A tryptophan, the only one in the site, lay at the edge of a largely helical surface on the target, a lysozyme from Enterobacteriaceae. Leucines and phenylalanines made much of that surface nonpolar, with polar and charged residues scattered among them. A 71-residue minibinder was mutated against it in successive rounds, each starting from the best design so far, the current lead. All structures and outcomes were computed rather than measured, so every statement about binding is a prediction drawn from a modelled interface.

Target sequence: MPHISSRFSSACIAFIKQWQGLSLEKYRDRQGNWVIGYGHMLTPDETLTFITPDQAEAFLLDDLNSCDILLQNCLPELNDRFQRETLIALMFSIGHQRFLSLINTGDISQPEISGLRI

Starting binder sequence: MSFFLSEEEIEEIKKIASAYLRPLAEEILKNIRERFKGISEEEYEKIKKSVDKEMDETEDEVIEILEKKRR

Predicted starting complex, target first:
């Protein structure tokens, strides 16, 4: 797997951290989902209650990679870095399900997108 | 439901896009001043206008991308 920091600008990472805030203990969001770290949504079989700052970073980087895969599937022609990172920022802000509802996703195969907040 | 983004959706998207793009523009401009210490105020203002225009265009382009894909 390529080094994830080379795929995303420091500005994008900083925005998401600022927008999401950090929680080292899981909490319920307004939708009733368990959330931890920098907006990472826990799956039903994850039993985590507390994480370290390093684990929060690891979840964030995994979630960024998932957003990038989603954009590649939905918008394969999009190569402009500012446009891509703006759409990633949007996806983290509103959640992947709301993002997908803004566009017609048709037959596009979705990768497994655990961790992305609604 | 609709093939086009609602006015409310556009405003929300622009707000989020701007919250990312404005600090990015400020960081770019700060780096320009640090790298080019002899730059005149007039030259700096030209660069600032260009960077701000690029951010404004990116906001509009993101809306356009989403509307084309929604269709």
């Amino acid at each position: 797997m390529p080094h994830i920091s080379s795929r995303f600008s420091s500005a994008c990472i900083a925005f998401i951290k600022q927008w999401q805030g950090l929680s080292l203990e899981k909490y319920r969001d307004r939708q009733g989902n368990w959330v931890i770290g920098y907006g990472h949504m826990l799956t039903p079989d994850e039993t985590l209650t507390f994480i370290t700052p390093d684990q929060a970073e690891a979840f964030l980087l995994d979630d960024l990679n998932s957003c990038d895969i989603l954009l590649q599937n939905c918008l394969p022609e999009l190569n402009d870095r500012f446009q891509r990172e703006t759409l990633i920022a949007l996806m983290f802000s509103i959640g992947h399900q709301r993002f997908l509802s803004l566009i017609n996703t048709g037959d596009i195969s979705q990768p497994e997108i655990s961790g992305l907040r609604i | 439901m609709s093939f086009f983004l609602s006015e409310e959706e556009i405003e929300e998207i622009k707000k989020i896009a701007s919250a990312y793009l404005r600090p990015l523009a400020e960081e770019i401009l700060k780096n320009i001043r640090e790298r080019f210490k002899g730059i005149s105020e007039e030259e700096y203002e030209k660069i600032k206008k260009s960077v701000d225009k690029e951010m404004d265009e990116t906001e509009d382009e993101v809306i356009e991308i989403l509307e084309k894909k929604r269709r």

The starting binder met the target with two helices. On the first, I13 and I16 lay against target L90, E12 formed a salt bridge with target R98, and Y20 rested among target residues including F15, T86 and A89 while hydrogen bonding to target E85. The second ran past target F82, Q83 and L87 to reach target L102 and I103.

Round 1 combined K46E and V62S, and the variant ranked far below the starting design. Binder K46 had made no lasting contact, whereas V62 had rested on target T86 and L87. The variant could not be placed reliably on the target. A small polar serine probably replaced valine's nonpolar packing poorly, although the charge reversal at position 46 may also have contributed.

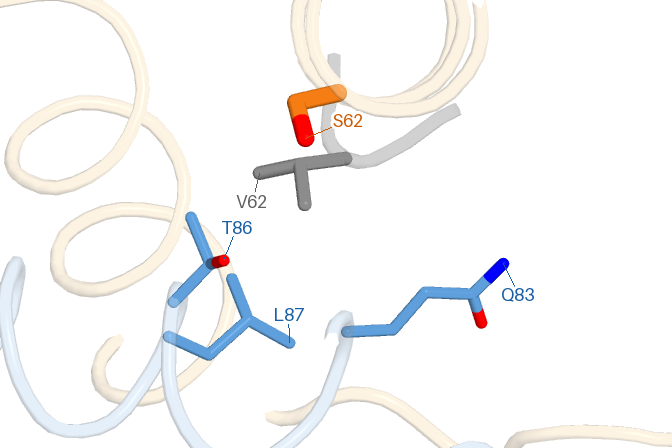
V62S near target Q83, T86 and L87, with the variant laid onto the earlier pose, the old side chain in gray, the new one in orange and target residues in blue. Here and below, any dashes link polar atoms that lie close in one sampled model; the text follows the consensus of the predictions, so the two can differ.

In round 2, A17Q and R70F together gave a far poorer predicted binder. Binder A17 had only grazed target T86, and R70 had lain against target L102 and I103. No dependable arrangement emerged afterwards. Glutamine may have lacked room where alanine fitted, or a rigid ring may have been a poor substitute for flexible arginine.

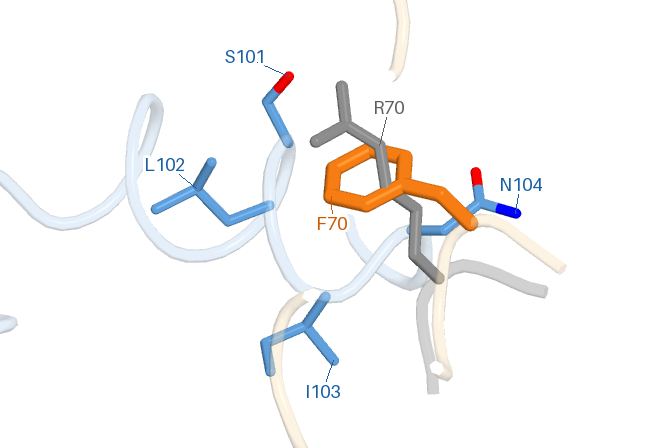
R70F beside target S101, L102, I103 and N104.

Round 3 introduced I16E alone, and the predicted effect was strongly negative. The isoleucine had packed against target L90 and S93, and with glutamate there the binder had no well-defined position. The likely cause was the cost of taking a charged group out of water and pressing it against a leucine, which cannot offer a compensating polar interaction.

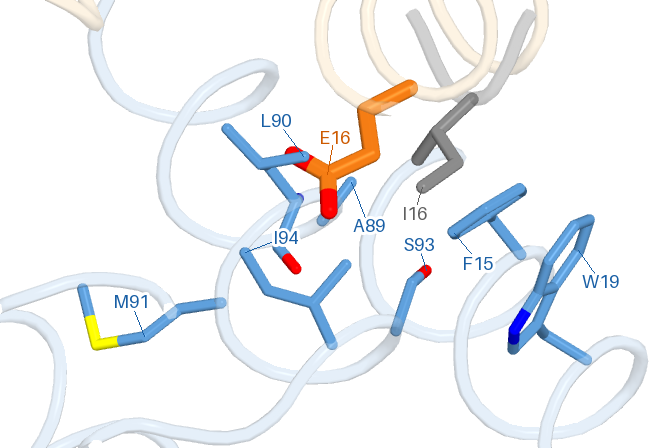
I16E, overlaid on the earlier pose, among target F15, W19, L90 and S93.

With D52Y and T58I, the round 4 variant came out ahead in the prediction. Binder position 52 had no steady partner before or after. T58 had touched target F82 and Q83, while I58 touched only F82, and the binder also lost the contacts of Y20 with target A11 and of E54 with target F82. A wholly nonpolar side chain may have suited the aromatic ring better than threonine, but the contacts did not clearly explain the gain. Both mutations were carried forward.

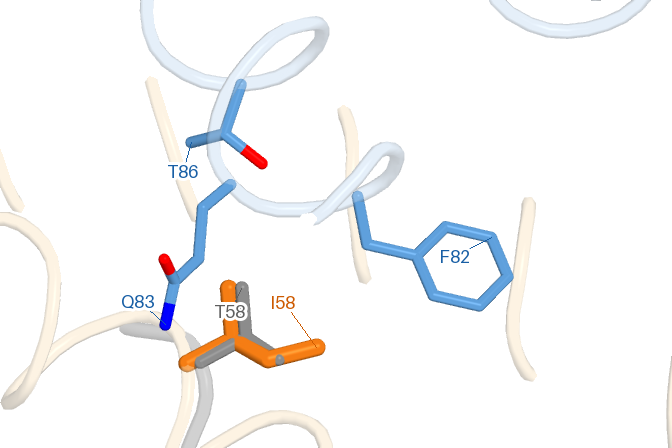
T58I next to target F82, Q83 and T86.

Round 5 paired I16F with R70V and scored far below the current lead. Binder I16 had sat against target L90 and S93, and R70 had hydrogen bonded to the backbone of target L102 while lying along L102 and I103. The new complex was too uncertain to read. Phenylalanine may have been too bulky, and a valine side chain cannot hydrogen bond, so either could have been responsible.

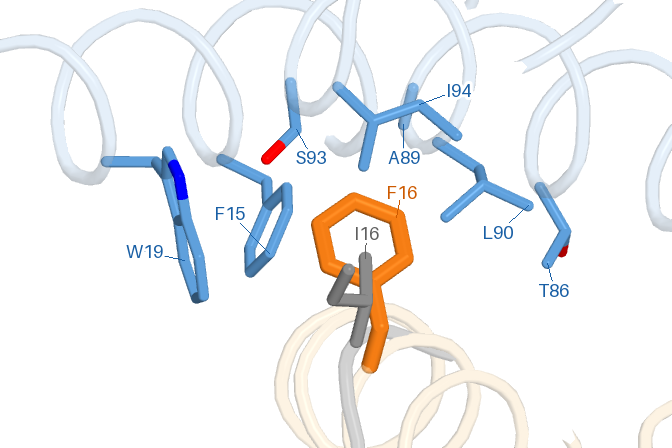
I16F surrounded by target F15, W19, A89, L90 and S93.

L21F and I65V followed in round 6 and fell far behind in the prediction. Binder L21 had scarcely reached target T86, whereas I65 had packed against target L75 and Q83. With no trustworthy placement of the variant, crowding by the new ring and loss of reach at position 65 both remained plausible.

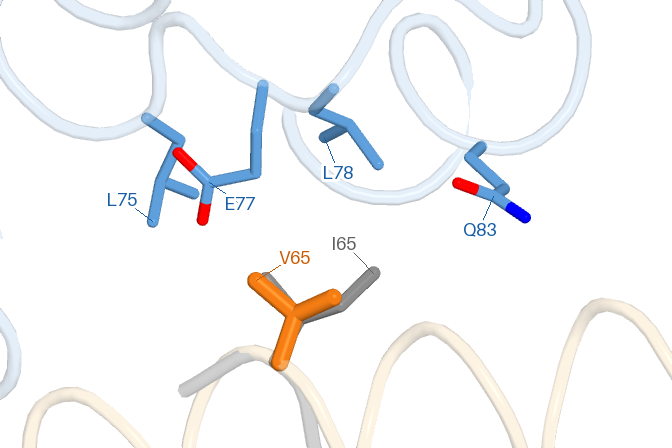
I65V near target L75, E77, L78 and Q83.

Round 7 brought M1N and A19V, which ranked about level with the current lead. Binder residue 1 had no stable contact in either form. A19 had touched target W19, V19 reached target F15 as well, and binder Y20 regained target A11. The added packing brought no clear predicted benefit, and neither mutation was kept.

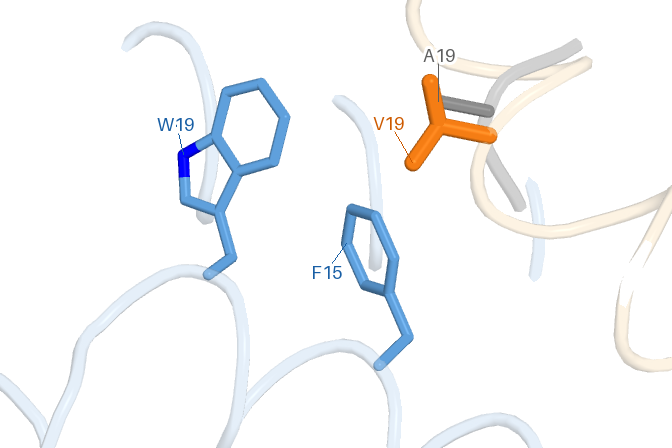
A19V beside target F15 and W19.

In round 8, M1S and I58V produced a better predicted binder. Residue 1 still had no lasting contact, but V58 touched both target F82 and Q83, where I58 had touched F82 alone, and binder M55 settled against F82. Valine has roughly the shape of the original threonine without its hydroxyl, so it may have combined a good fit with a nonpolar surface. Its effect was not separated from that of M1S, and both entered the current lead.

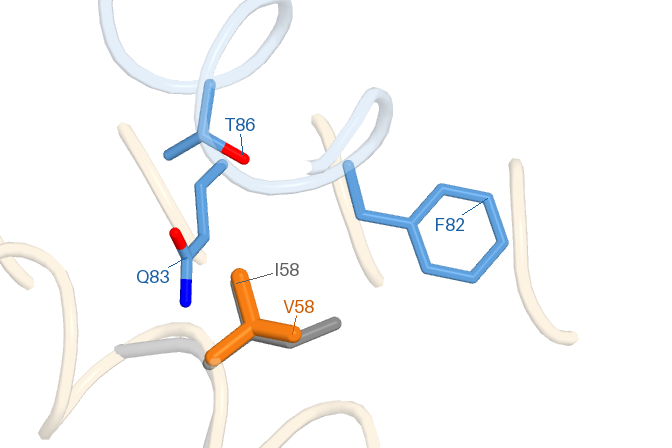
I58V with target F82, Q83 and T86.

The single mutation of round 9, L66Q, ranked far lower than the current lead. The leucine had nestled among target L87, F99 and I103, and the variant had no reliable bound arrangement. None of those three side chains can hydrogen bond to an amide, which probably made glutamine costly to bury despite its similar size.

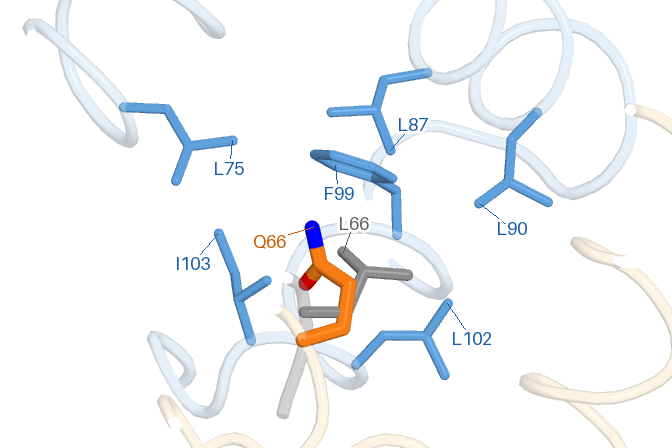
L66Q, superimposed on the earlier pose, among target L87, L90, F99 and I103.

Round 10 joined I16F to E61S, with a large negative predicted effect. Binder I16 had by then been touching target W19 as well as L90 and S93, and E61 had hydrogen bonded to target Q83. The variant could not be positioned with confidence. A second poor result with I16F cast suspicion on the ring, but serine may also have been too short to reach target Q83.

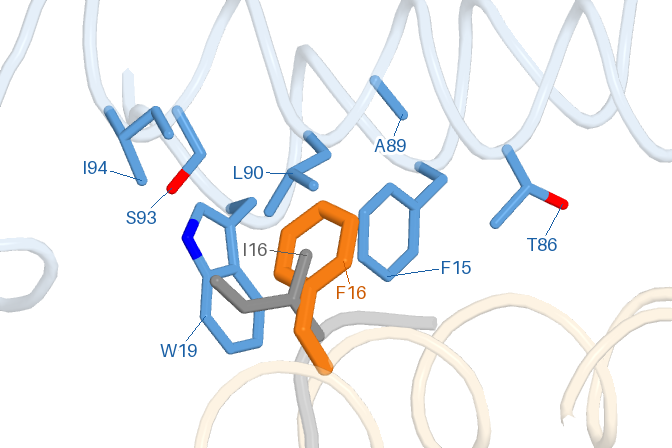
I16F with target W19, T86, L90, S93 and I94.

E9D and M55T, in round 11, left the ranking essentially unchanged. Binder D9 kept the contact that E9 had made with target L102 and added a salt bridge to target R98. T55 lost methionine's contact with target F82, while binder I28 picked up F82 and binder V62 reached target Q83. Gains and losses may have cancelled, or each may have mattered little, and the current lead stood.

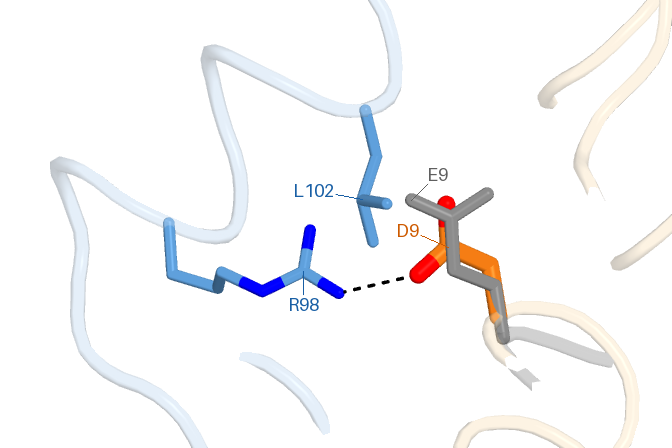
E9D beside target R98 and L102.

Round 12 tested I16G with R70V, and the pair came out far behind in the prediction. No credible complex was obtained. Glycine left no side chain to meet target W19, L90 and S93, and it also tends to destabilize helices. Valine again removed the arginine that had bonded to the backbone of target L102, so the loss could not be assigned to one position.

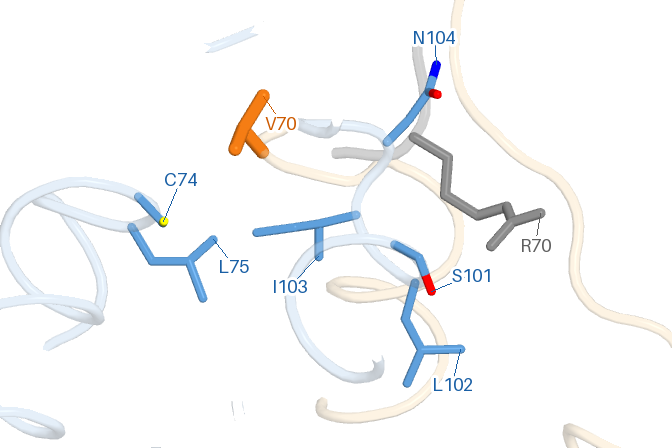
R70V, laid onto the earlier pose, near target C74, L75, L102 and I103.

In round 13, I65L scored below the current lead. Isoleucine had touched both target L75 and Q83, whereas leucine kept only Q83. Because the two side chains are isomers of similar hydrophobicity, the result pointed to shape, with isoleucine's branching apparently better placed to meet target L75.

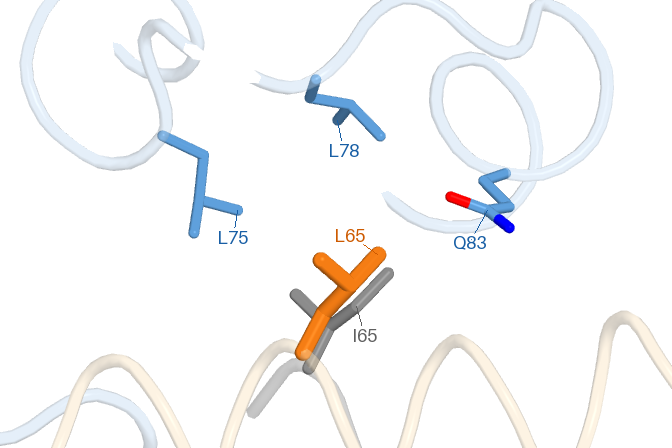
I65L next to target L75, L78 and Q83.

Round 14 made the single mutation P23I, and its predicted effect was positive. The proline had made no steady contact, but isoleucine packed against target A11, A14 and F15. Nearby, binder K15 gained target W19, and binder I16 and A19 both gained target F15. The new nonpolar surface probably helped directly, and removing a proline, which interrupts helical hydrogen bonding, may have let the first helix sit more closely. This variant became the current lead.

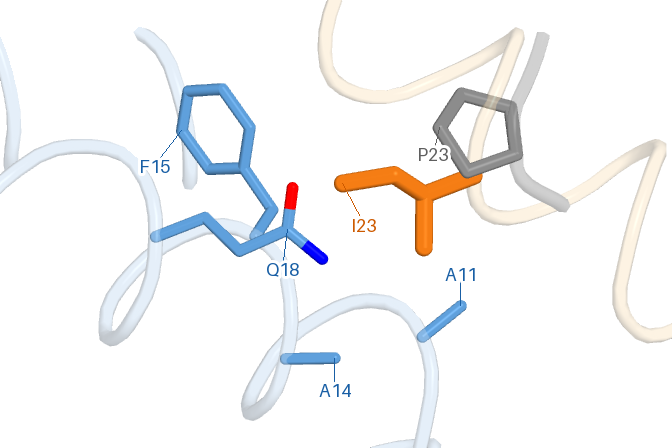
P23I alongside target A11, A14, F15 and Q18.

R71L, in round 15, scored about the same as the current lead. Neither arginine nor leucine at the binder's C-terminus held a lasting contact with the target, which was consistent with so large a chemical change mattering so little. The mutation was not retained.

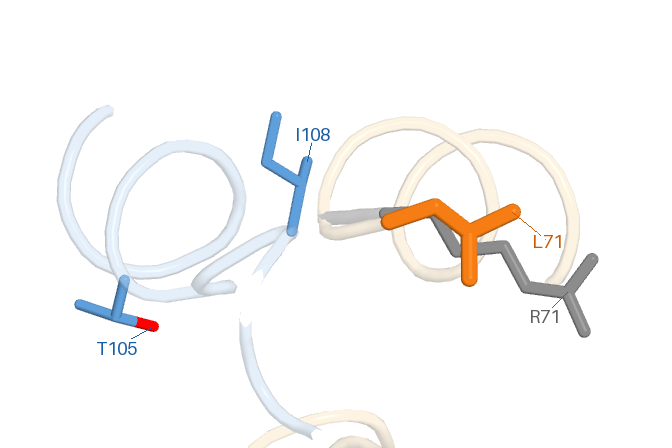
R71L with target T105 and I108.

Round 16 combined I13V and R70L and yielded a poorer predicted binder. The shorter V13 kept target L90 but lost target L102. L70 touched target T105 in place of arginine's packing on target L102 and I103 and its backbone hydrogen bond, and binder L66 lost target F99. Both mutations thus withdrew contacts from target L102, a plausible shared cause of the decline.

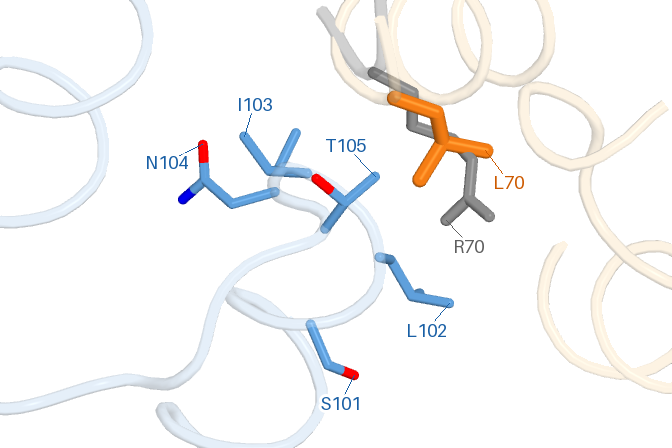
R70L near target L102, I103, N104 and T105.

With V62E, the round 17 variant ranked far lower. The valine had fitted against target Q83, T86 and L87, and the glutamate variant had no convincing placement. Read alongside V62S in round 1, this suggested that the position needed a compact nonpolar side chain and tolerated polarity poorly.

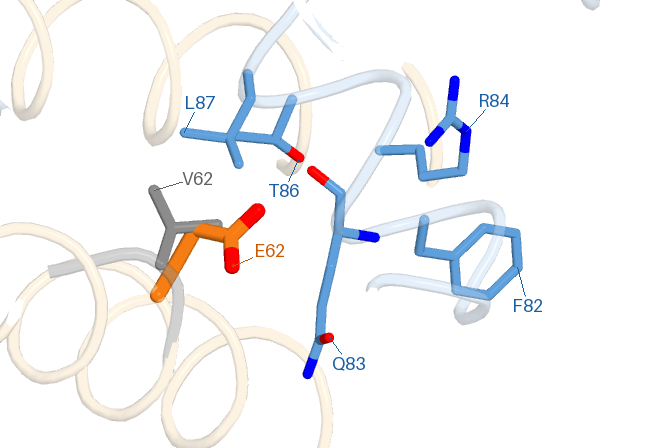
V62E, overlaid on the earlier pose, among target F82, Q83, R84, T86 and L87.

Round 18 paired A19F with R70W, and the variant came out behind in the prediction. Binder F19 kept alanine's contacts with target F15 and W19 and added target Q18. W70 retained target I103 but lost both the packing and the hydrogen bond with target L102, and binder L66 lost target F99. The losses around position 70 may have outweighed any gain at 19, although the two were not tested apart.

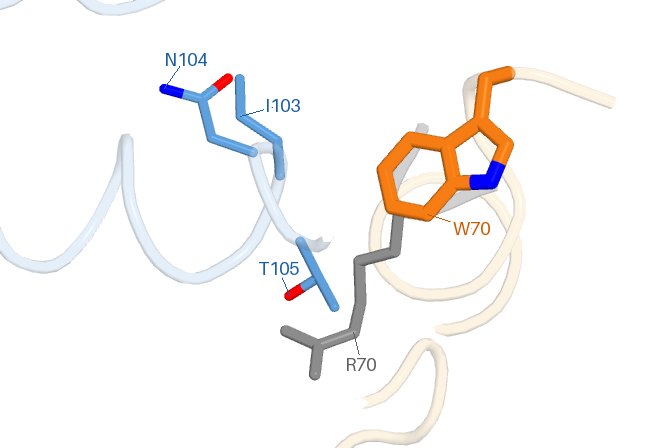
R70W near target I103, N104 and T105, with the old binder laid onto the new pose.

The best design overall was therefore the one from round 14, which differed from the start by M1S, P23I, D52Y and T58V. It ranked far above the starting design, and its interface was predicted with confidence.

Final binder sequence: SSFFLSEEEIEEIKKIASAYLRILAEEILKNIRERFKGISEEEYEKIKKSVYKEMDEVEDEVIEILEKKRR

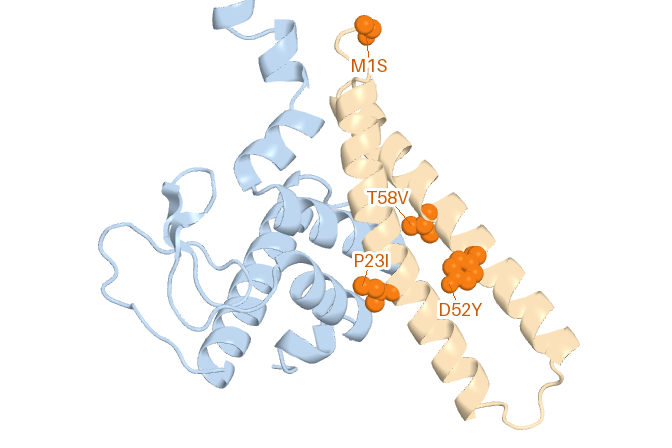
The whole final complex, with the target in pale blue, the binder in pale orange and the side chains that differ from the start as orange spheres.

Taken together, the predictions favored closely fitted aliphatic side chains on both binder helices. Single mutations gave the clearest support, for I16 against target F15, W19, L90 and S93, I23 against target A11, A14 and F15, V62 against target T86 and L87, I65 against target L75, and L66 against target L87 and F99. Paired mutations suggested, less firmly, a valine at binder position 58 beside target F82, an isoleucine at 13 spanning target L90 and L102, and an arginine at 70 able both to pack and to bond to the backbone of target L102. Binder Y20, with its broad packing and hydrogen bond to target E85, and the polar links from binder E12, E27, E61 and K69 completed the modelled interface, though none was tested alone.

The predictions disfavored charge at binder positions 16 and 62, a polar amide at 66, and even a change of branching at 65. Every variant with phenylalanine or glycine at 16, or without arginine at 70, also ranked lower, always in company with another mutation. Larger residues at 19 added contacts without any evident predicted gain. What the models favored was a nonpolar face matched in size and shape to the target, with its bordering hydrogen bonds preserved.